# Reading antibody mutants against GroES

The target is the bacterial co-chaperonin GroES: MSYDTNNMKLKPLGDHVIVKPITEDEITKSGIVLPDTIDKEKPEKGEVVAVGTGKLLDNGQSSKMSVKVGDKVMFKKYSPDEIKVDGVEYLIISESDILGILE

The starting antibody Fv, with heavy (HC) and light (LC) chains each numbered sequentially, is: VH: QVQLQQSGAELMKPGASVKISCKATGYTFTDFNMAWVKQRPGHGLEWIGEIIPKNGKTNYNEKFKGKATFTADTSSNTAYMQLSSLTSEDSAVYYCAREIIVGALMDYWGQGTTLTVSS VL: DIQMTQTTSSLSASLGDRVTISCRASQDIDDDLNWYQQKPDGTVKLLIYYADELLSGVPSRFSGSGSGTDYSLTISNLEQEDIATYFCQQLYSLPLTFGGGTKLEIK

The predicted pose of the binder on its target:
């Protein structure tokens, strides 16, 4: 999914989180991308850039999300949804895909 | 660490132009927008607009169209704001701020650049 | 343009106090409100986004509340480092606009 925001915001719904993947590839000074060894089971890393409102609870309130914008997180590789906003790629993942917060 | 380093203070005469730089380190420059904000005593903070370094697109507050021009150099990870036809009303501190594209949140700010326009 | 009003321009409080800073929008902004801290040296930091969400790394003594047109920033257990000017900012529509600021001083 690709999107020109023109200053519009994208807010995830429910327990969804938008992350900016942190690439492990080393980009050289000339911009050449070095080959990387693909490990399908290695967790991916990313920075949280948007957090959903939480799941609606039986008491009418939304559940509290366990991550915040600015958190660096680990999550399962090949999360299902990629989006592109103004030429930048993001992942939309559920909170349950997040394995931990890096600190 | 995310850091935005702005160019130093400027003393300018009316009618001149000035270019303020904002060098980004500690993150992928093209993955975030860059916003510019003006602060004058007694006038608070004013959003001037933003640039999208990935594609060069700009959005200006209508109040600053014709006054401010944004550019970005992705080879040096530096955003620029040019202010033209300077008047005393342009005397202010100017900030650049990194903006998270999907949330429009200005999460890291430069140290500010003081511009003084006097005759 | 949406006008953001912080009617209190300055506020004095003692260390350890709980202080509340108010912000009012000229229309409903659907919780699209941020709070920023500007230290006396000019350093600006985002504290709270979407009215009540803390940015990662911000101390939990800061909290945000409100809805519609009326919003508040609360600082509990005031510390010396909290001396700053606090600005609200709407992100509901362009142009983005800020409140006039509330300067917090320790008496």
């Amino acid at each position: 999914m690709s999107y020109d925001t023109n200053n519009m915001k994208l807010k995830p719904l429910g327990d969804h989180v938008i992350v900016k993947p942190i690439t492990e590839d080393e980009i050289t000074k000339s911009g050449i991308v070095l080959p990387d060894t693909i490990d399908k089971e290695k967790p991916e890393k990313g920075e949280v850039v948007a957090v959903g409102t939480g799941k609606l609870l039986d008491n009418g309130q939304s559940s509290k999300m366990s991550v915040k914008v600015g958190d660096k997180v680990m999550f399962k590789k090949y999360s299902p949804d990629e989006i592109k906003v103004d030429g930048v790629e993001y992942l939309i993942i559920s909170e349950s895909d997040i394995l931990g917060i890096l600190e | 660490q995310v850091q935005l380093q702005q160019s130093g203070a400027e003393l300018m005469k009316p009618g001149a132009s000035v270019k303020i730089s904002c060098k980004a380190t500690g993150y992928t420059f093209t993955d975030f927008n860059m916003a510019w904000v003006k602060q004058r005593p007694g006038h608070g903070l004013e959003w001037i607009g933003e640039i999208i370094p990935k594609n060069g697109k700009t959005n200006y507050n209508e109040k600053f169209k014709g006054k401010a021009t944004f550019t970005a150099d992705t080879s040096s990870n530096t955003a620029y704001m040019q202010l033209s036809s300077l008047t005393s009303e342009d005397s202010a501190v100017y900030y650049c701020a990194r903006e998270i594209i999907v949330g429009a949140l200005m999460d890291y700010w430069g140290q500010g650049t003081t511009l003084t326009v006097s005759s | 343009d949406i006008q953001m009003t912080q009617t209190t321009s300055s506020l004095s409080a003692s260390l350890g106090d709980r202080v509340t800073i108010s912000c009012r929008a000229s229309q409903d902004i659907d919780d699209d409100l941020n709070w920023y801290q500007q230290k006396p040296d000019g350093t600006v930091k985002l504290l709270i986004y979407y009215a009540d969400e803390l940015l990662s790394g911000v101390p939990s003594r800061f909290s945000g509340s409100g809805s519609g047109t009326d919003y508040s920033l609360t600082i509990s257990n005031l510390e010396q480092e909290d001396i700053a000017t606090y600005f609200c900012q709407q992100l509901y529509s362009l142009p983005l606009t800020f409140g006039g600021g509330t300067k917090l001083e320790i008496k």

All structures and outcomes here are computed, and none is confirmed by experiment.

## Mutant 1

Does HC D31V + HC I100F gain or lose affinity relative to the starting sequence, our first working design?

Prediction: It loses affinity.

HC D31 in CDR-H1 forms a salt bridge with target K20 and rests against target V88, while HC I100 in CDR-H3 meets target V49. The mutant cannot be placed reliably, so lost charge and added bulk both remain suspects.

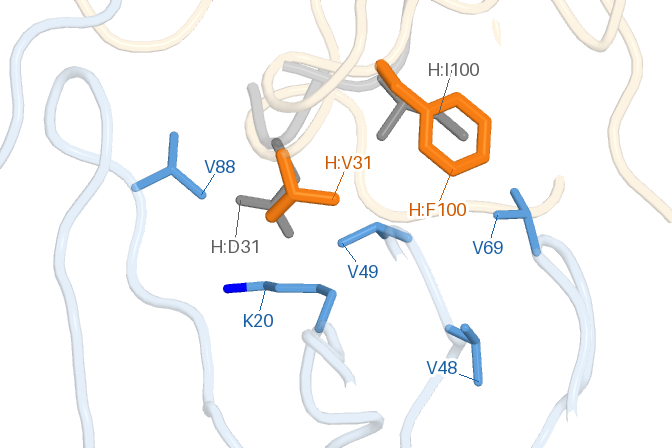
HC D31V + HC I100F near target K20, V49 and V88, with old side chains gray, new ones orange and target residues blue. The close-ups each come from a single predicted structure, whose polar contacts are dashed; the description keeps to bonds found in a majority of the models.

## Mutant 2

Does HC F32W + HC A104P improve binding?

Prediction: Yes, and this becomes the working design.

HC F32 has no stable contact, whereas the larger tryptophan reaches target E47 and V49, plausibly burying more surface. HC A104 packs against target K9; proline only grazes target N7, M8 and K9. LC Y92 gains a backbone hydrogen bond to target K9, and HC N59 loses its bond to target N7. The pair shares the credit.

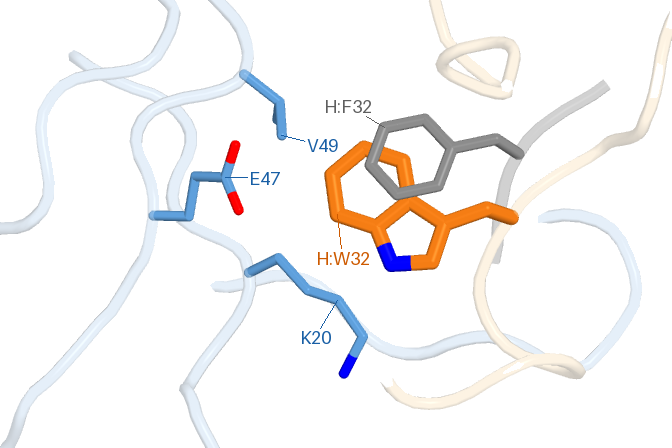
HC F32W beside target K20, E47 and V49.

## Mutant 3

Is LC L96Y a stronger or weaker binder than the working design?

Prediction: A weaker one.

Neither side chain holds a target contact from this CDR-L3 position. Elsewhere, LC D32 stops packing against target K9, while HC P104 and HC L105 gain packing. These mixed changes do not explain the decline.

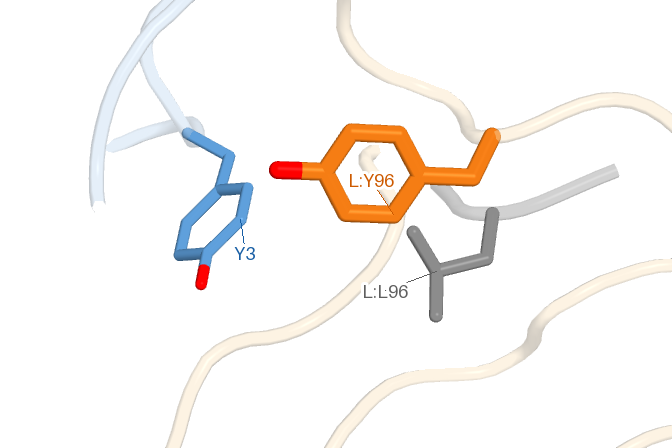
LC L96Y with target Y3.

## Mutant 4

Does binding get worse or better with LC D32G + LC Y92P?

Prediction: Much worse.

LC D32 in CDR-L1 packs against target K9 and pairs its charge with target K11; glycine does neither. Proline at LC 92 loses the backbone hydrogen bond to target K9 and merely brushes target N7. Weakening two holds on one segment probably explains the large drop.

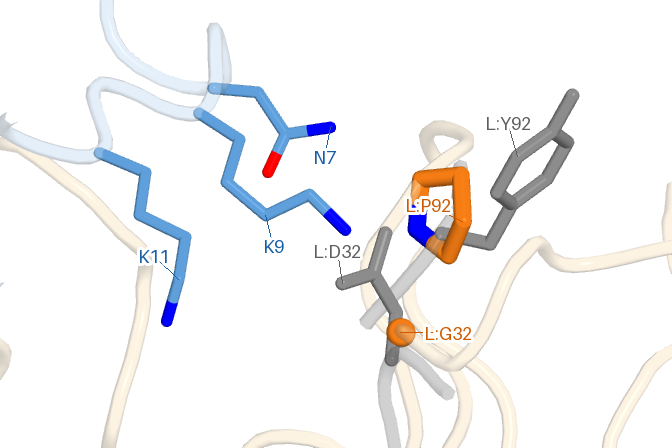
LC D32G + LC Y92P near target N7, K9 and K11.

## Mutant 5

Does HC I52N + HC P104A raise binding?

Prediction: It doesn't; binding is flat, and the working design stays.

In CDR-H2, asparagine trades isoleucine's packing on target D86 for a hydrogen bond to that residue's backbone. Alanine gives up proline's faint contacts. Either both replacements matter little or their effects cancel.

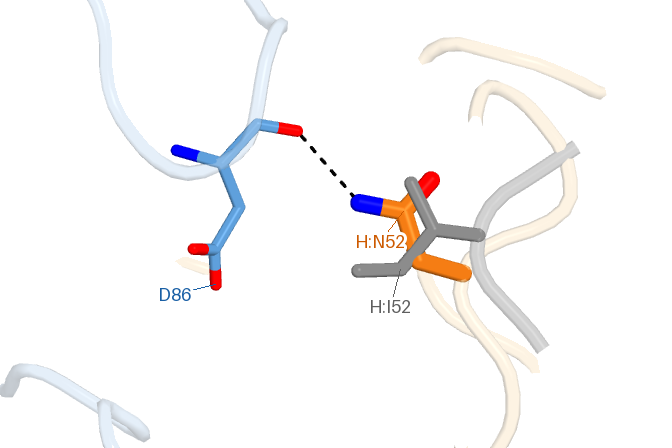
HC I52N beside target D86.

## Mutant 6

Would dropping LC D32A from the panel mean missing a better binder?

Prediction: No, binding declines.

Alanine loses the salt bridge to target K11 and the packing on target K9. The backbone hydrogen bonds from LC L91 and LC Y92 to target K9 also disappear, suggesting that the aspartate helps position this lysine-bearing segment for its neighbors.

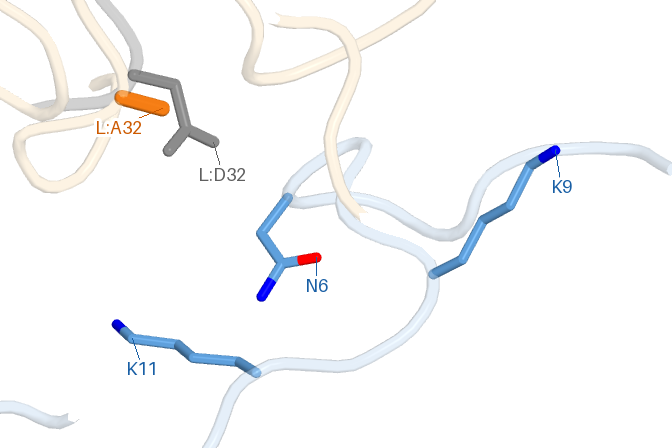
LC D32A near target N6, K9 and K11.

## Mutant 7

Does LC L91P + LC L94S gain or lose affinity?

Prediction: It loses affinity.

LC L91 both packs against and hydrogen-bonds to target K9, which proline hardly reaches. Serine exchanges LC L94's packing on target N6 and N7 for a hydrogen bond to the latter. That bond apparently cannot cover the losses, which include LC D32's salt bridge to target K11.

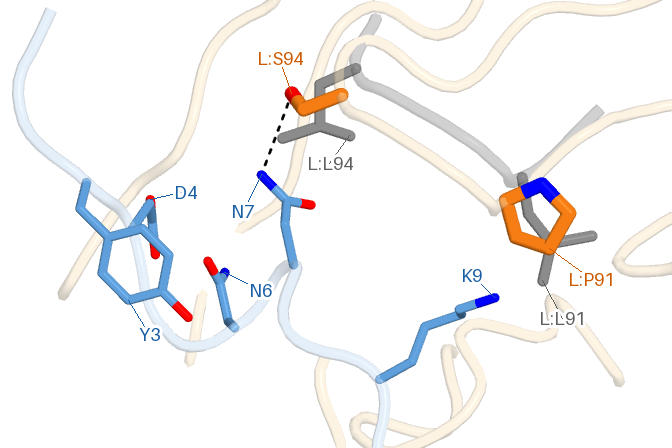
LC L91P + LC L94S near target N6, N7 and K9.

## Mutant 8

Does HC V102P improve binding?

Prediction: No, it makes binding worse.

HC V102 in CDR-H3 nestles against target L10, V85 and Y90, and its backbone hydrogen-bonds to that of target L10. Proline, which has no amide hydrogen and restricts the loop, keeps only glancing contacts. The pose shifts and HC D31 loses its salt bridge, suggesting that the valine anchors the antibody.

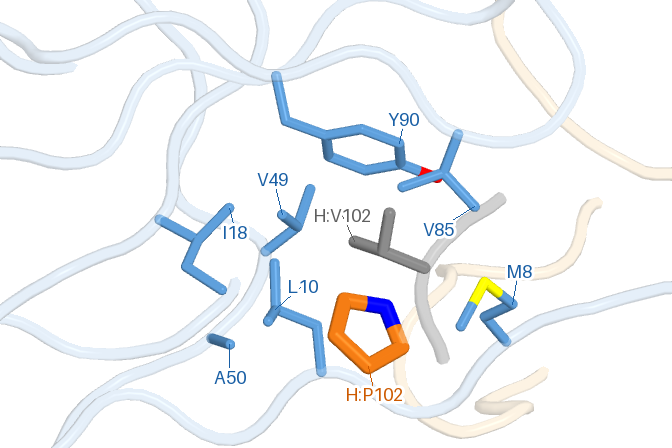
HC V102P among target L10, V49, V85 and Y90.

## Mutant 9

Is HC D31Y a stronger or weaker binder than the working design?

Prediction: A far weaker one.

Tyrosine removes the charge that pairs with target K20 and adds bulk where aspartate meets target V88. As with mutant 1, no reliable pose emerges. Both results point to a need for acid here.

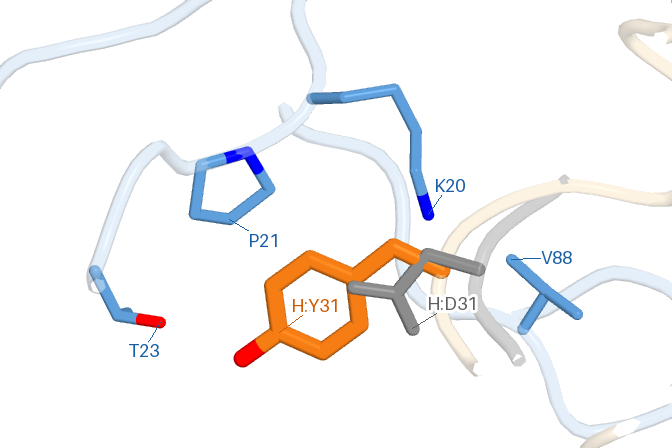
HC D31Y near target K20 and V88.

## Mutant 10

Does binding get worse or better with HC P104L + LC L94Y?

Prediction: Worse, most likely.

Leucine at HC 104 only skims the target, much as proline does. Tyrosine at LC 94 reduces leucine's packing on target N6 and N7 to a light touch, and LC Y92 loses its bond to target K9. The larger side chains seem to fit this segment less well.

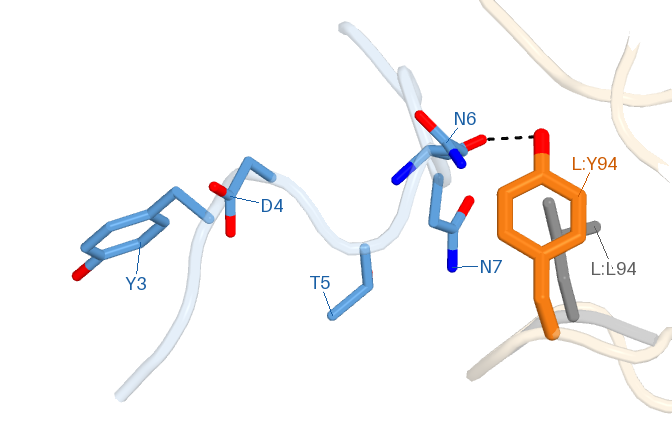
LC L94Y near target N6 and N7.

## Mutant 11

Does HC I52E + LC L55Y raise binding?

Prediction: It doesn't; binding is about level, and the working design stays.

In CDR-L2, tyrosine extends leucine's contact with target V69 to include target G70. Glutamate at HC 52 adds packing on target N6 but brings a negative charge close to target D86. Repulsion may be offsetting better packing.

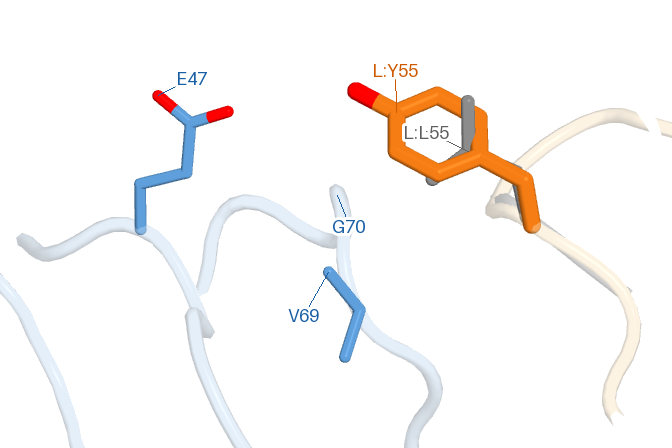
LC L55Y near target V69 and G70.

## Mutant 12

Would dropping LC L55Y alone mean missing a better binder?

Prediction: Yes, it binds better and becomes the working design.

The ring again covers target V69 and G70, a plausible fit because glycine leaves backbone exposed to a flat side chain. HC T28 also gains hydrogen bonds to target E26. By inference, HC I52E masks this benefit in mutant 11.

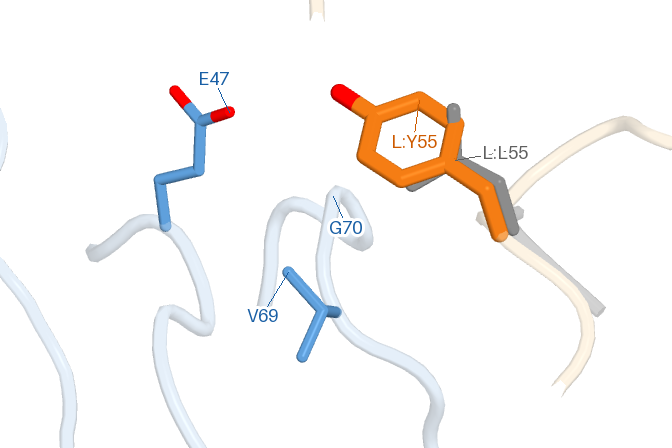
LC L55Y with target E47, V69 and G70.

## Mutant 13

Does HC K54L gain or lose affinity?

Prediction: Neither; affinity is about unchanged, and the lysine stays.

HC K54 in CDR-H2 lies against target G87 and hydrogen-bonds to its backbone. Leucine keeps only the packing, so the bond seems dispensable, perhaps because water competes for it.

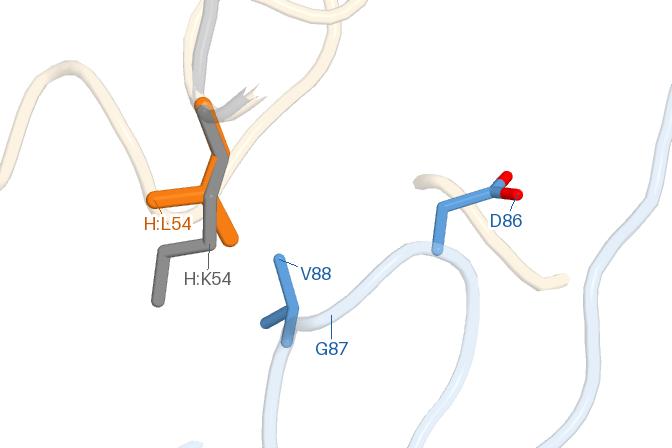
HC K54L near target D86, G87 and V88.

## Mutant 14

Does HC N59F + LC Y50I improve binding?

Prediction: No, it makes binding worse.

Phenylalanine firms up asparagine's marginal contact with target N6, but isoleucine loses LC Y50's packing on target K9. LC L91 also stops packing there, and HC G103 loses its backbone bond to target M8. Loosening this segment probably outweighs the gain.

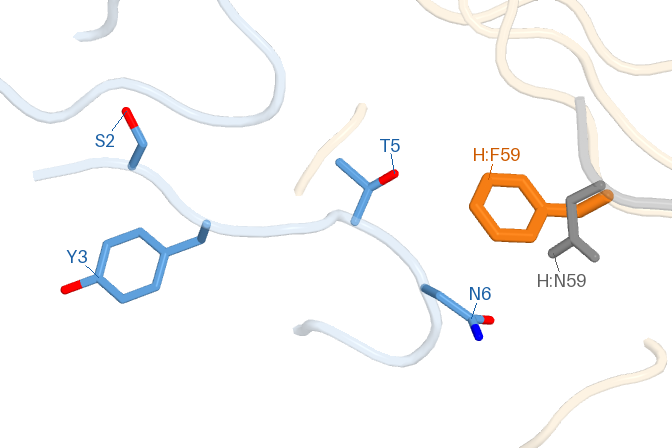
HC N59F near target Y3 and N6.

## Mutant 15

Is HC R98K + HC G103T a stronger or weaker binder than the working design?

Prediction: A weaker one.

Lysine keeps the positive charge but not HC R98's salt bridge to target E47, perhaps lacking arginine's reach. Threonine bonds to the backbone of target V49, while glycine's backbone pairing with target M8 is lost. Either CDR-H3 replacement could be responsible.

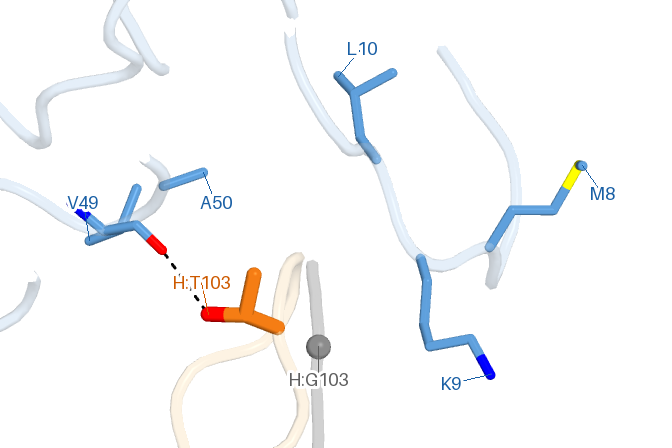
HC G103T near target M8 and V49.

## Mutant 16

Does binding get worse or better with HC I52N + HC D107T?

Prediction: Better, and this becomes the working design.

Neutral threonine makes no stable contact, but it removes a negative charge near target E47. Asparagine again bonds to the backbone of target D86, and HC K57 gains a salt bridge to that aspartate. Relieved repulsion is a plausible cause, though neither replacement is tested alone.

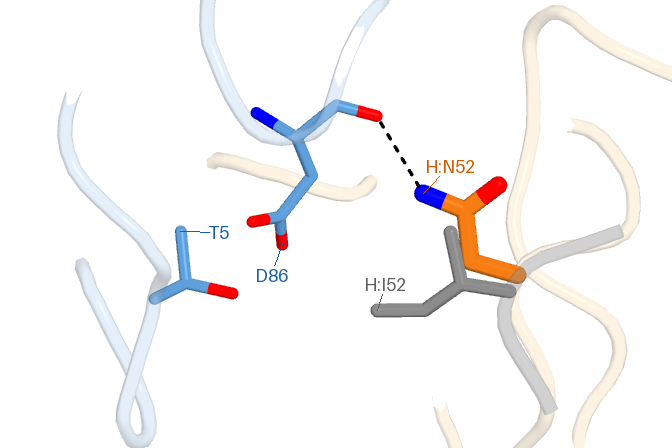
HC I52N with target T5 and D86.

## Mutant 17

Does HC W32L raise binding?

Prediction: It doesn't; it lowers it sharply.

HC W32 now spans target K20, E47 and V49. Leucine holds none of them, and HC D31 loses its packing on target V88. Since phenylalanine also lacks stable contact, this site appears to need the breadth of an indole ring.

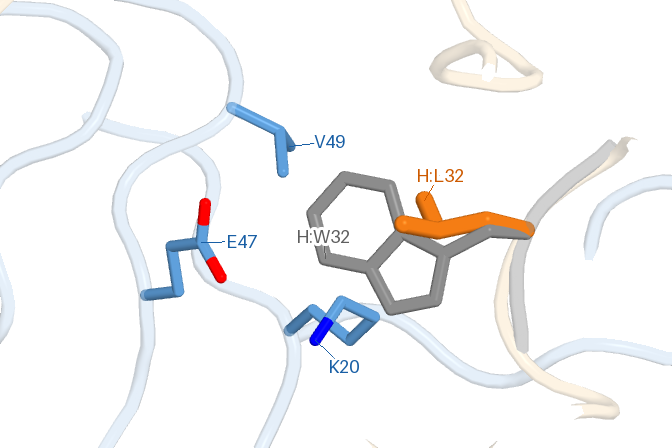
HC W32L near target K20, E47 and V49.

## What the predictions favor

The best design is mutant 16, which carries HC F32W + HC I52N + HC A104P + HC D107T + LC L55Y and is predicted, in a confident pose, to bind far better than the start: VH: QVQLQQSGAELMKPGASVKISCKATGYTFTDWNMAWVKQRPGHGLEWIGEINPKNGKTNYNEKFKGKATFTADTSSNTAYMQLSSLTSEDSAVYYCAREIIVGPLMTYWGQGTTLTVSS VL: DIQMTQTTSSLSASLGDRVTISCRASQDIDDDLNWYQQKPDGTVKLLIYYADELYSGVPSRFSGSGSGTDYSLTISNLEQEDIATYFCQQLYSLPLTFGGGTKLEIK

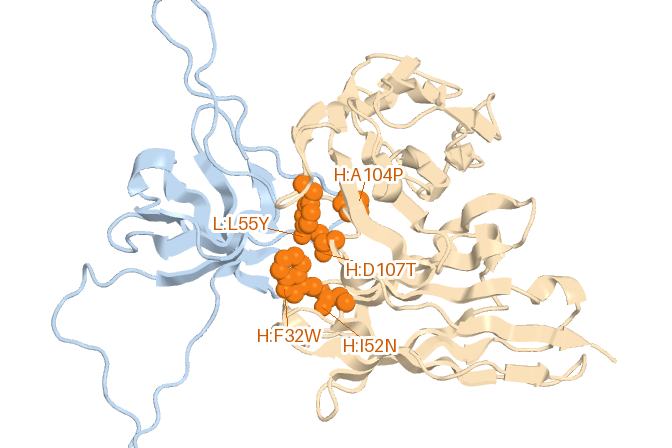
The final complex, with GroES pale blue, the antibody pale orange and side chains that differ from the start as orange spheres.

The predictions favor complementary charges: aspartate at HC 31 for target K20, aspartate at LC 32 for target K9 and K11, and probably arginine at HC 98 for target E47. Broad rings suit two sites, with tryptophan at HC 32 over target K20, E47 and V49, and tyrosine at LC 55 over target V69 and G70.

They also favor valine at HC 102, packed against target L10, V85 and Y90. Paired replacements suggest keeping the hold on target N7 through K11 provided by HC G103 and LC Y50, L91, Y92 and L94. HC 54 accepts leucine as readily as lysine.

The replacements to avoid are those that remove the paired charges, shrink HC 32, put tyrosine at LC 96, or introduce proline at HC 102. Proline at LC 91 or 92 is also suspect, as are acids at HC 52 and 107, which face the negative charges of target D86 and E47.